# Refining a minibinder against a ChsH2 OB-fold domain protein

The starting design is a helical minibinder of 82 residues, and modelling cannot say with confidence how it sits on its target. That target is a ChsH2 C-terminal OB-fold domain-containing protein from Mycobacteriaceae, possibly represented here by a single domain. All structures below are computer models, and all binding outcomes are predicted from them rather than measured.

Target sequence: MSALIAQDLFRVEGERAVLLGSRRTSVGVVKFPAERPELFDARPEIQRDIVPVELSTTGTLFTYTTQEFAPPLPYRGDRSPEHFQPYIVGYIELPEGLLVETLIVGVNAGDLRIGQPMRSTTTTVRFTDGQDYLTYAFTPA

Starting binder sequence: GKREELRREVLEAYRELSEEIIKENNQEAQPILFRILHFLQDGDYRGMEKAIEILEKSSKSLSKKTRKALKKFVKAYKKYIQ

Folding the sequences together gives this model.
């Protein structure tokens, strides 16, 4: 059984999450999640063109929204209104030229500003099996 | 190339629109705007068309500045998908 939310998506370095992406060296385009050439029928020259890259741990807030409903599975928490906490989802623009969808933690939505500096961090999420899993997030820098 | 440049123009117009909607604290429009970015990233043109339609139908709740930003975004997007 897979217990990993973010297998091969990030590694932890201190208090930061380092996202694991890929770059097409011929054109410089960076993607996250990483392109996996072994998982699609790519020519050898395309496979050699795709290299792994660790992404910047800082970026800027591109946009966000709050979620006021219990998240879909695998959310395991009590779904009653008095036990559910709203959470923030946003997009972070990284210097590599991409937008990453992520949880935003450690801040109230009213204190966020489009364009503000953000840094990666980690947070835990509770799955339906009652277990906590570590995942990446972003927070004000 | 040219397609990358058009995509950047769409994202810049989106950022401007997003900033205006958040500034005016439009809680009804913010989730729709977030879905628009998701559809753009996934190349889901049908979802995009529906989301744009919803946002345009609620234009009375948008300020004049936000409506201008929406029109600019729609124009950039249509150019990008041609």
């Amino acid at each position: 059984m897979s217990a990993l939310i973010a297998q091969d998506l990030f590694r932890v370095e201190g208090e930061r999450a380092v996202l694991l992406g890929s770059r097409r060296t011929s054109v410089g385009v960076v993607k996250f999640p990483a392109e996996r050439p072994e998982l699609f029928d790519a020519r050898p020259e395309i496979q050699r063109d795709i290299v792994p890259v660790e992404l910047s741990t800082t970026g800027t807030l591109f946009t966000y929204t709050t979620q006021e409903f219990a998240p879909p599975l695998p959310y395991r928490g009590d779904r009653s209104p008095e036990h559910f906490q709203p959470y923030i989802v946003g997009y972070i623009e990284l210097p590599e030229g991409l937008l990453v969808e992520t949880l935003i933690v450690g801040v109230n939505a009213g204190d966020l500003r489009i364009g503000q500096p953000m840094r990666s961090t980690t947070t835990t999420v509770r799955f339906t099996d009652g277990q906590d899993y570590l995942t990446y997030a972003f927070t004000p820098a | 190339g040219k397609r990358e440049e058009l995509r950047r123009e769409v994202l810049e117009a989106y950022r401007e629109l997003s900033e205006e909607i958040i500034k005016e604290n439009n809680q009804e429009a913010q989730p729709i705007l977030f879905r628009i970015l998701h559809f753009l990233q996934d190349g889901d043109y049908r979802g995009m068309e529906k989301a744009i339609e919803i946002l345009e139908k609620s234009s009375k709740s948008l300020s004049k500045k936000t409506r201008k930003a929406l029109k600019k975004f729609v124009k950039a997007y249509k150019k990008y998908i041609q």

Each design changes the template, meaning the best binder so far, and is compared with it.

## H to R at position 38

The first change is on helix 2, where H38 has no reliable contacts because the starting placement is uncertain. Next to the template, this variant is predicted to bind better. The binder now takes a defined position, with R38 forming a salt bridge to target E101. Arginine is longer and more dependably charged than histidine, which probably suits this acidic partner. This design becomes the template.

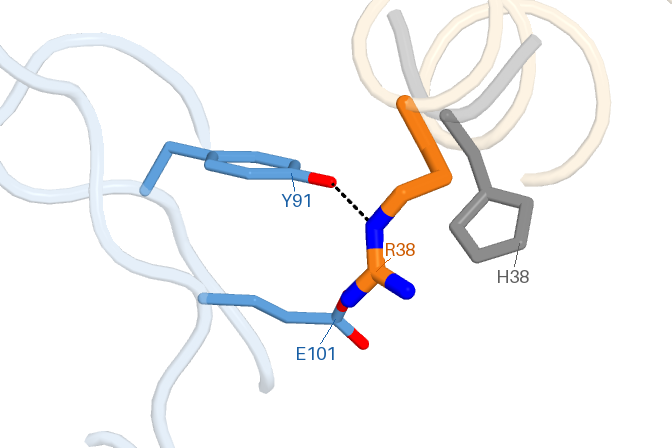
H to R at position 38, with the old side chain in gray, the new one in orange, and target Y91 and E101 in blue. Dashes in these pictures mark polar contacts in a single prediction; only those that persist from model to model count as bonds in the text.

## E to F at position 19

On helix 1, E19 rests against target I114. With phenylalanine here, binding is expected to weaken. The binder's placement becomes uncertain. Although I114 is nonpolar, a rigid ring may fit beside it less easily than flexible glutamate does. The template keeps E19.

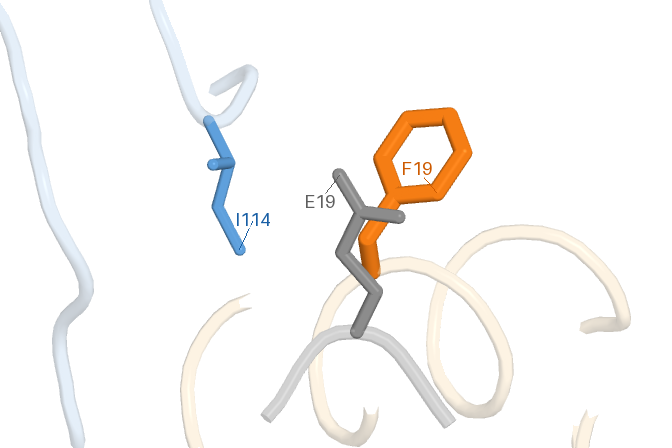
E to F at position 19, with target I114.

## L to I at position 11 and Q to Y at position 30

L11 lies against target F62, while Q30 touches and hydrogen-bonds to target T65. Predicted binding strength is far lower than for the template. No dependable arrangement emerges, and the effects of the two changes cannot be separated. Neither is kept.

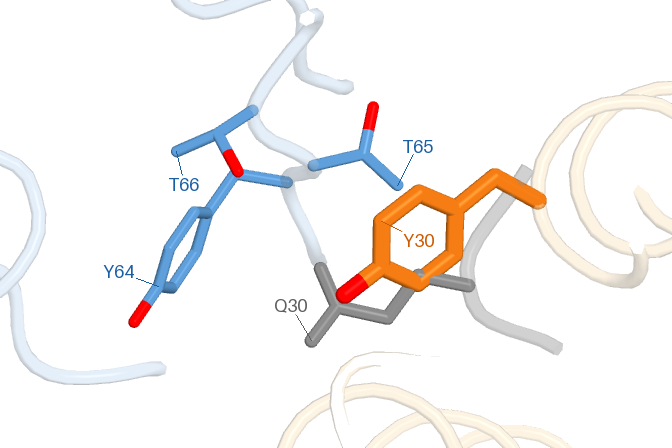
Q to Y at position 30, with target Y64, T65 and T66.

## L to E at position 37

L37 nestles among target F62, Y91 and L99. In the glutamate variant, the binder's modelled hold is weaker. It no longer docks in a clear way, probably because burying a charge in this hydrophobic patch is costly. Leucine stays.

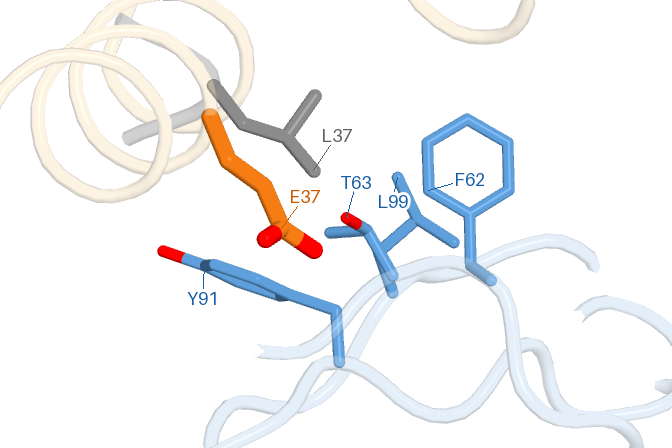
L to E at position 37, overlaid on the template's pose, with target F62, Y91 and L99.

## F to V at position 34 and L to E at position 37

F34 spreads across target Y64, T65, V89, G90 and Y91, beside the patch that L37 covers. This variant is predicted to bind far worse than the template, and it has no trustworthy placement. The drop exceeds that from E37 alone, suggesting that small valine cannot replace the ring's broad contact. Both changes are dropped.

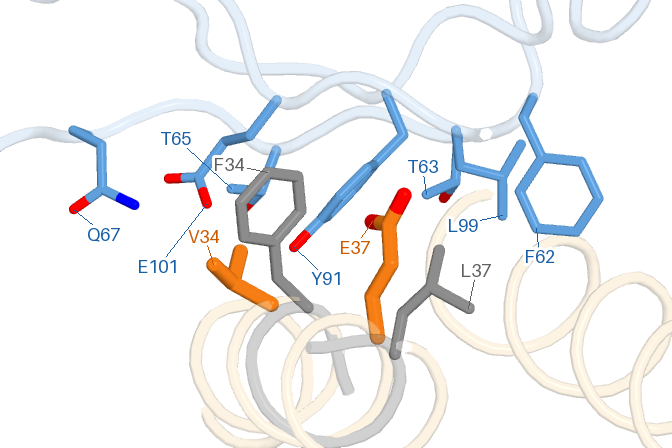
F to V at position 34 and L to E at position 37, overlaid on the template's pose, with target F62, T65, Y91 and L99.

## F to H at position 34

Here histidine replaces the F34 ring that lies across the target's strands. With this change, binding is expected to weaken. The model cannot place the binder reliably. Histidine is aromatic but smaller and more polar, so the site seems to need hydrophobic bulk as well as flatness. F34 remains.

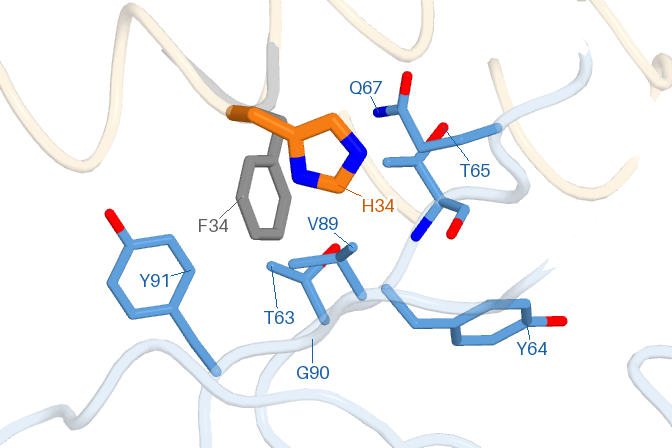
F to H at position 34, overlaid on the template's pose, with target Y64, T65, V89, G90 and Y91.

## Q to K at position 27 and P to H at position 31

Q27 only grazes target T66 and E68, and P31 makes no consistent contact. Computed binding strength is far higher than for the template.

H31 hydrogen-bonds to target T65, while K27 just brushes target T66. Binder Q30 moves its hydrogen bond from target T65 to the backbone of Y64, and binder I22 now meets target I114. The new bonding may help, as may removing a proline from helix 2 or placing a positive charge near target E68, but neither change can be credited alone. Both enter the template.

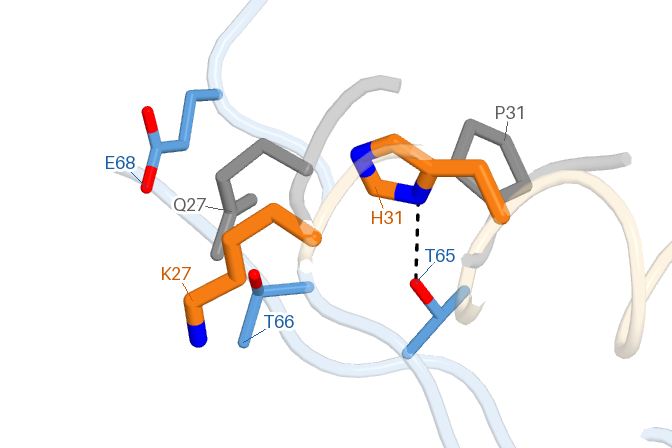
Q to K at position 27 and P to H at position 31, with target T65, T66 and E68.

## Q to Y at position 30

Q30 now bonds to the backbone of target Y64 and leans on T65. In the tyrosine variant, the predicted hold is far weaker. The binder loses its defined position, perhaps because the bulky ring cannot fit where slender glutamine approaches the strand. This change could also account for the earlier loss when it was paired with I11. The template stands.

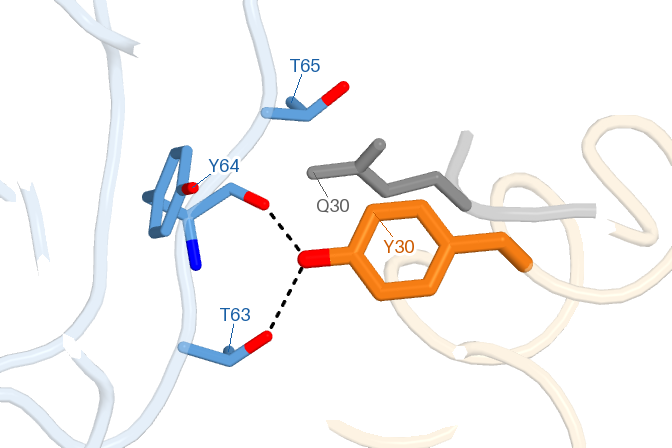
Q to Y at position 30, with target T63, Y64 and T65.

## H to K at position 31

H31 supplies a hydrogen bond to target T65. Next to the template, the lysine variant is predicted to bind worse. K31 merely skims target T65 and T66, and the bond is gone. Since neither design has proline here, histidine itself appears to contribute, and it is retained.

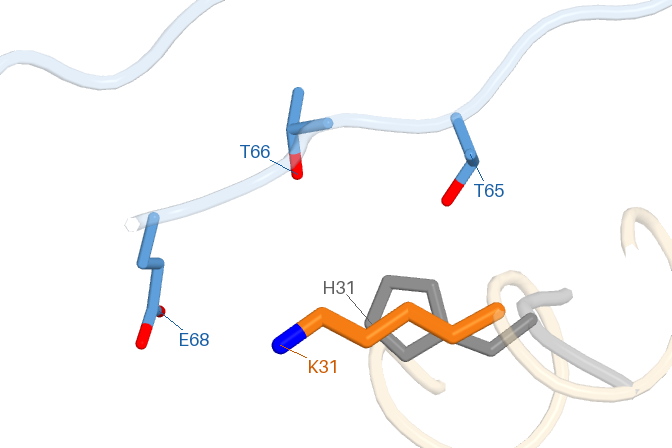
H to K at position 31, with target T65, T66 and E68.

## Q to V at position 41

Q41 sits against target Y91 and L99. If valine is introduced, binding is expected to improve. V41 touches the same pair, and a compact nonpolar side chain probably suits them better than an amide does. Elsewhere, binder R15 gains contact with target I114, while Q30 loses its grip on target Y64 and T65, and L37 parts from target L99. V41 is carried forward.

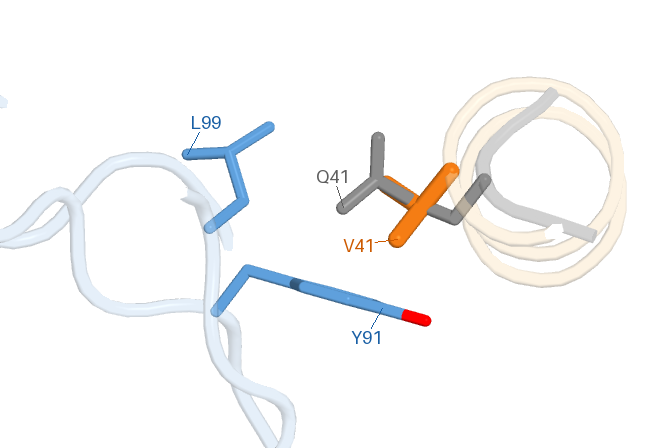
Q to V at position 41, with target Y91 and L99.

## L to T at position 11 and E to H at position 19

L11 and E19 contact target F62 and I114, respectively. Modelled binding strength is lower than for the template. T11 still reaches F62, but H19 has no steady partner. Binder R15 and V41 lose target I114 and L99, respectively, although Q30 regains its bond to the target backbone. Thinner nonpolar packing is a plausible cause. Neither change is kept.

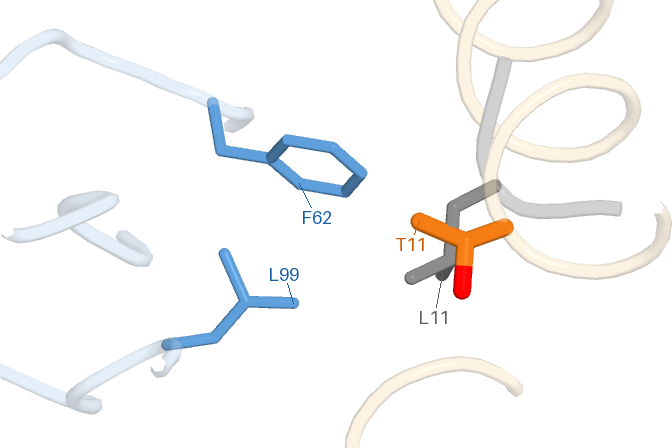
L to T at position 11, with target F62 and L99.

## S to H at position 18 and R to K at position 38

S18 hydrogen-bonds to target T63, and R38 pairs with target E101. In this variant, the computed hold is far weaker. Both interactions survive, and H18 also presses against target T63 and I114. However, binder Y14 loses T63, and binder R15 and E19 lose I114. The larger histidine may push helix 1 away, though lysine could share responsibility. The template is unchanged.

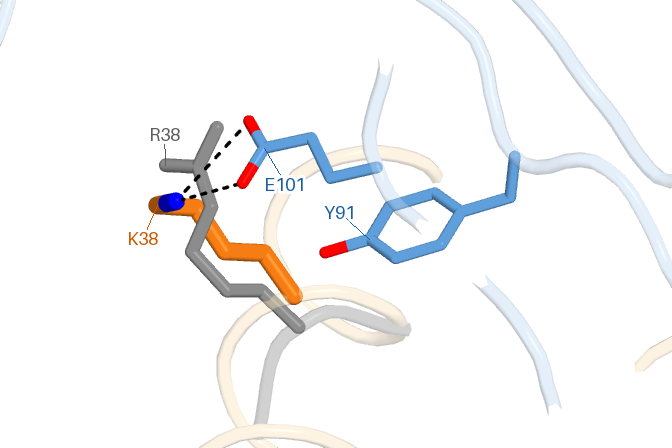
R to K at position 38, with target Y91 and E101.

## H to V at position 31 and F to L at position 34

In this template, H31 bonds to target T65 and the backbone of T66, while F34 spans target T63 to T65, V89 to Y91, and E101. The variant is predicted to bind far worse. V31 makes no lasting contact, and L34 keeps only target T65, V89 and Y91. Binder I22 also leaves target I114. A new bond from Q30 to target T65 apparently cannot offset these losses, and both changes are set aside.

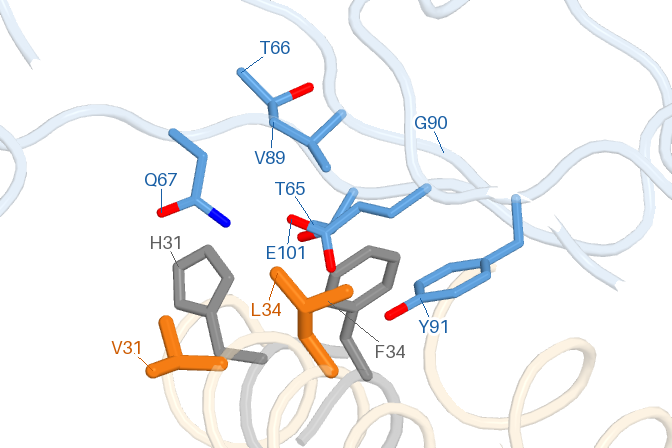
H to V at position 31 and F to L at position 34, with target T65, T66, V89 and Y91.

## Q to Y at position 30, with V41 present

With V41 in the template, Q30 makes only glancing contact with target T65. If tyrosine replaces it, binding is expected to weaken sharply. The binder again lacks a reliable placement, which suggests that the trouble lies in accommodating tyrosine more than in losing a hydrogen bond. Q30 stays.

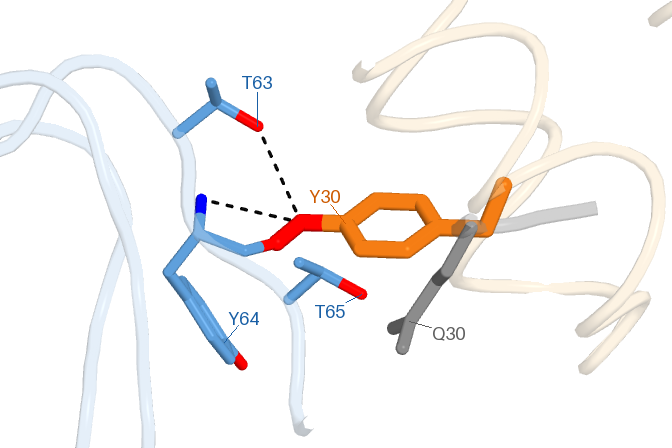
Q to Y at position 30, with target T63, Y64 and T65.

## F to L at position 34 and R to N at position 38

F34 covers its broad patch of target strands, and R38 forms the salt bridge to target E101. Predicted binding strength falls far below the template's. L34 touches only target Y91, and N38 hydrogen-bonds to that same residue. Binder K27 and Q30 gain bonds to target T66 and T65, respectively, but these seem poor substitutes for the ring and the charge pair. Neither change is adopted.

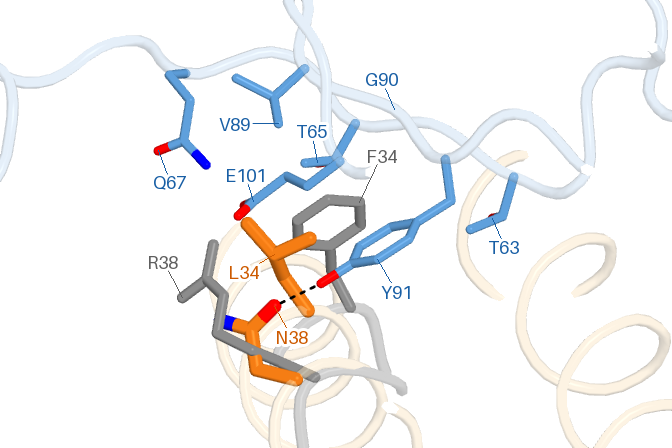
F to L at position 34 and R to N at position 38, with target T65, V89, Y91 and E101.

## R to K at position 15 and A to K at position 51

R15 lies against target F62 and I114, while A51, on helix 3, has no regular target contact. In this variant, the predicted hold is stronger. K15 keeps both partners, K51 gains none, and Q30 recovers its bond to the backbone of target Y64. These contacts do not reveal which change helps. Both join the template.

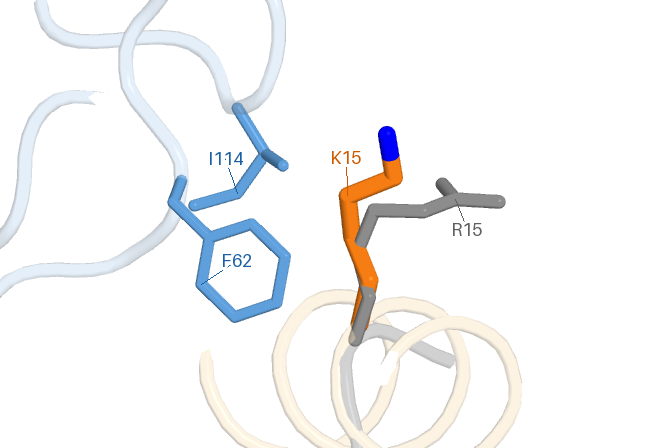
R to K at position 15, with target F62 and I114.

## R to E at position 46

R46, also on helix 3, does not steadily engage the target. The variant is predicted to bind about as well as the template. E46 finds no partner either, which probably explains why reversing the charge matters so little. The template retains R46.

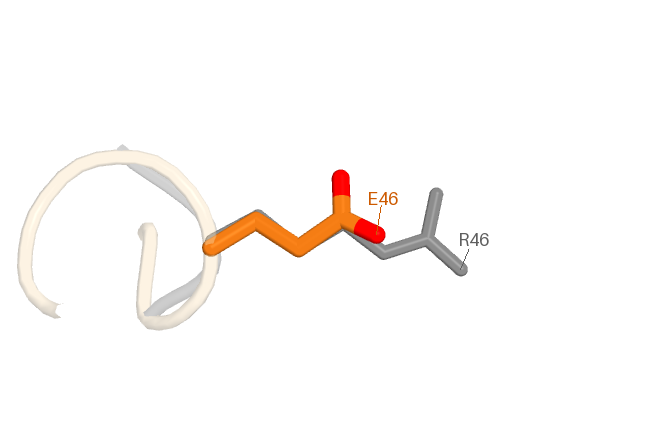
R to E at position 46, with no target residue close enough to draw.

## I to V at position 22

I22 rests on target Y64 and I114. With valine here, binding is expected to stay about the same. The shorter V22 keeps only Y64, so its contact with I114 seems dispensable. The template keeps I22.

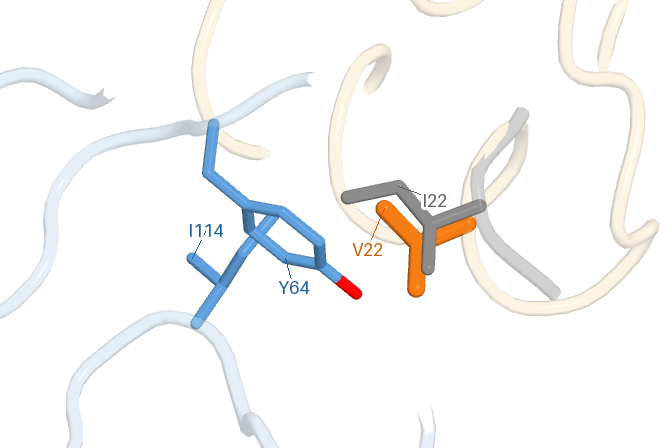
I to V at position 22, with target Y64 and I114.

## Q to Y at position 30 and G to E at position 43

Q30 bonds to the backbone of target Y64 and touches T65, while G43, in a binder loop, has no stable contact. Computed binding strength is far lower than for the template, and no clear binding arrangement remains. Tyrosine is the likely cause, given its effect alone, though the role of E43 is unknown. Both are discarded.

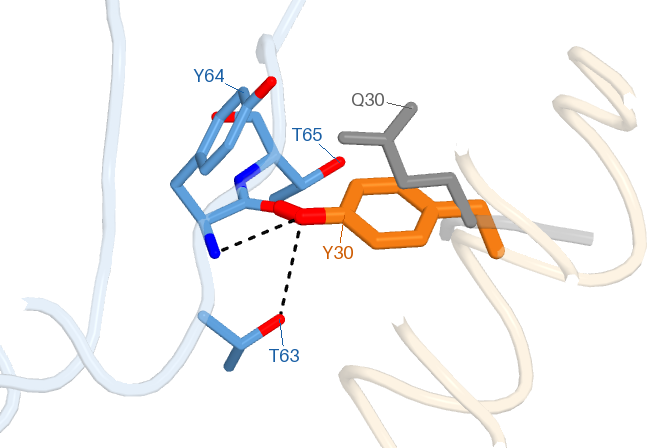
Q to Y at position 30, with target T63, Y64 and T65.

## The resulting design

The best design carries H to R at position 38, Q to K at position 27, P to H at position 31, Q to V at position 41, R to K at position 15 and A to K at position 51. It is predicted to bind far better than the start, with helices 1 and 2 confidently placed against the target's strands.

Final binder sequence: GKREELRREVLEAYKELSEEIIKENNKEAQHILFRILRFLVDGDYRGMEKKIEILEKSSKSLSKKTRKALKKFVKAYKKYIQ

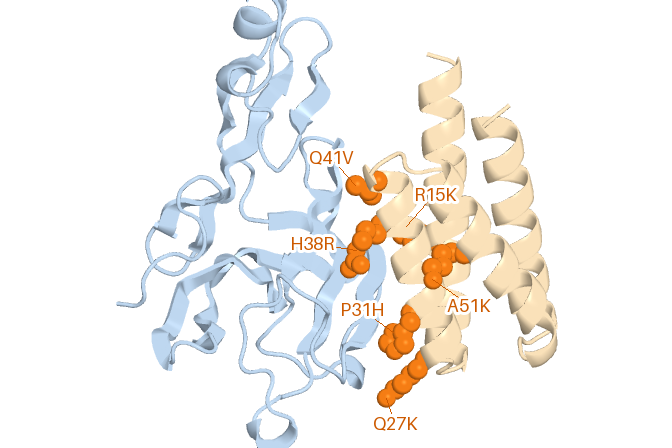
The final complex, with the target in pale blue, the binder in pale orange, and side chains that differ from the start as orange spheres.

## What this target wants from a binder

The predictions favor a hydrophobic stripe along helix 2. It consists of a broad ring at position 34 across target T63 to T65 and V89 to Y91, leucine at 37 against target F62, Y91 and L99, and a compact nonpolar residue at 41.

Polar contacts border this stripe. The models favor R38 paired with target E101, H31 bonded to target T65, and slim Q30 beside the backbone of target Y64. K27 forms a salt bridge with target E68 in the final model, although its separate value is untested.

On helix 1, L11, Y14 and K15 cover target F62, while K15, E19 and I22 meet target I114, and small S18 bonds to target T63. Valine is tolerated at 22, as is a charge reversal at 46, outside the interface.

The predictions argue against tyrosine at 30, smaller or more polar residues at 34, glutamate at 37, lysine at 31 and phenylalanine at 19. They also disfavor histidine at 18 combined with lysine at 38, a reminder to check neighboring contacts even when the changed residues keep their own.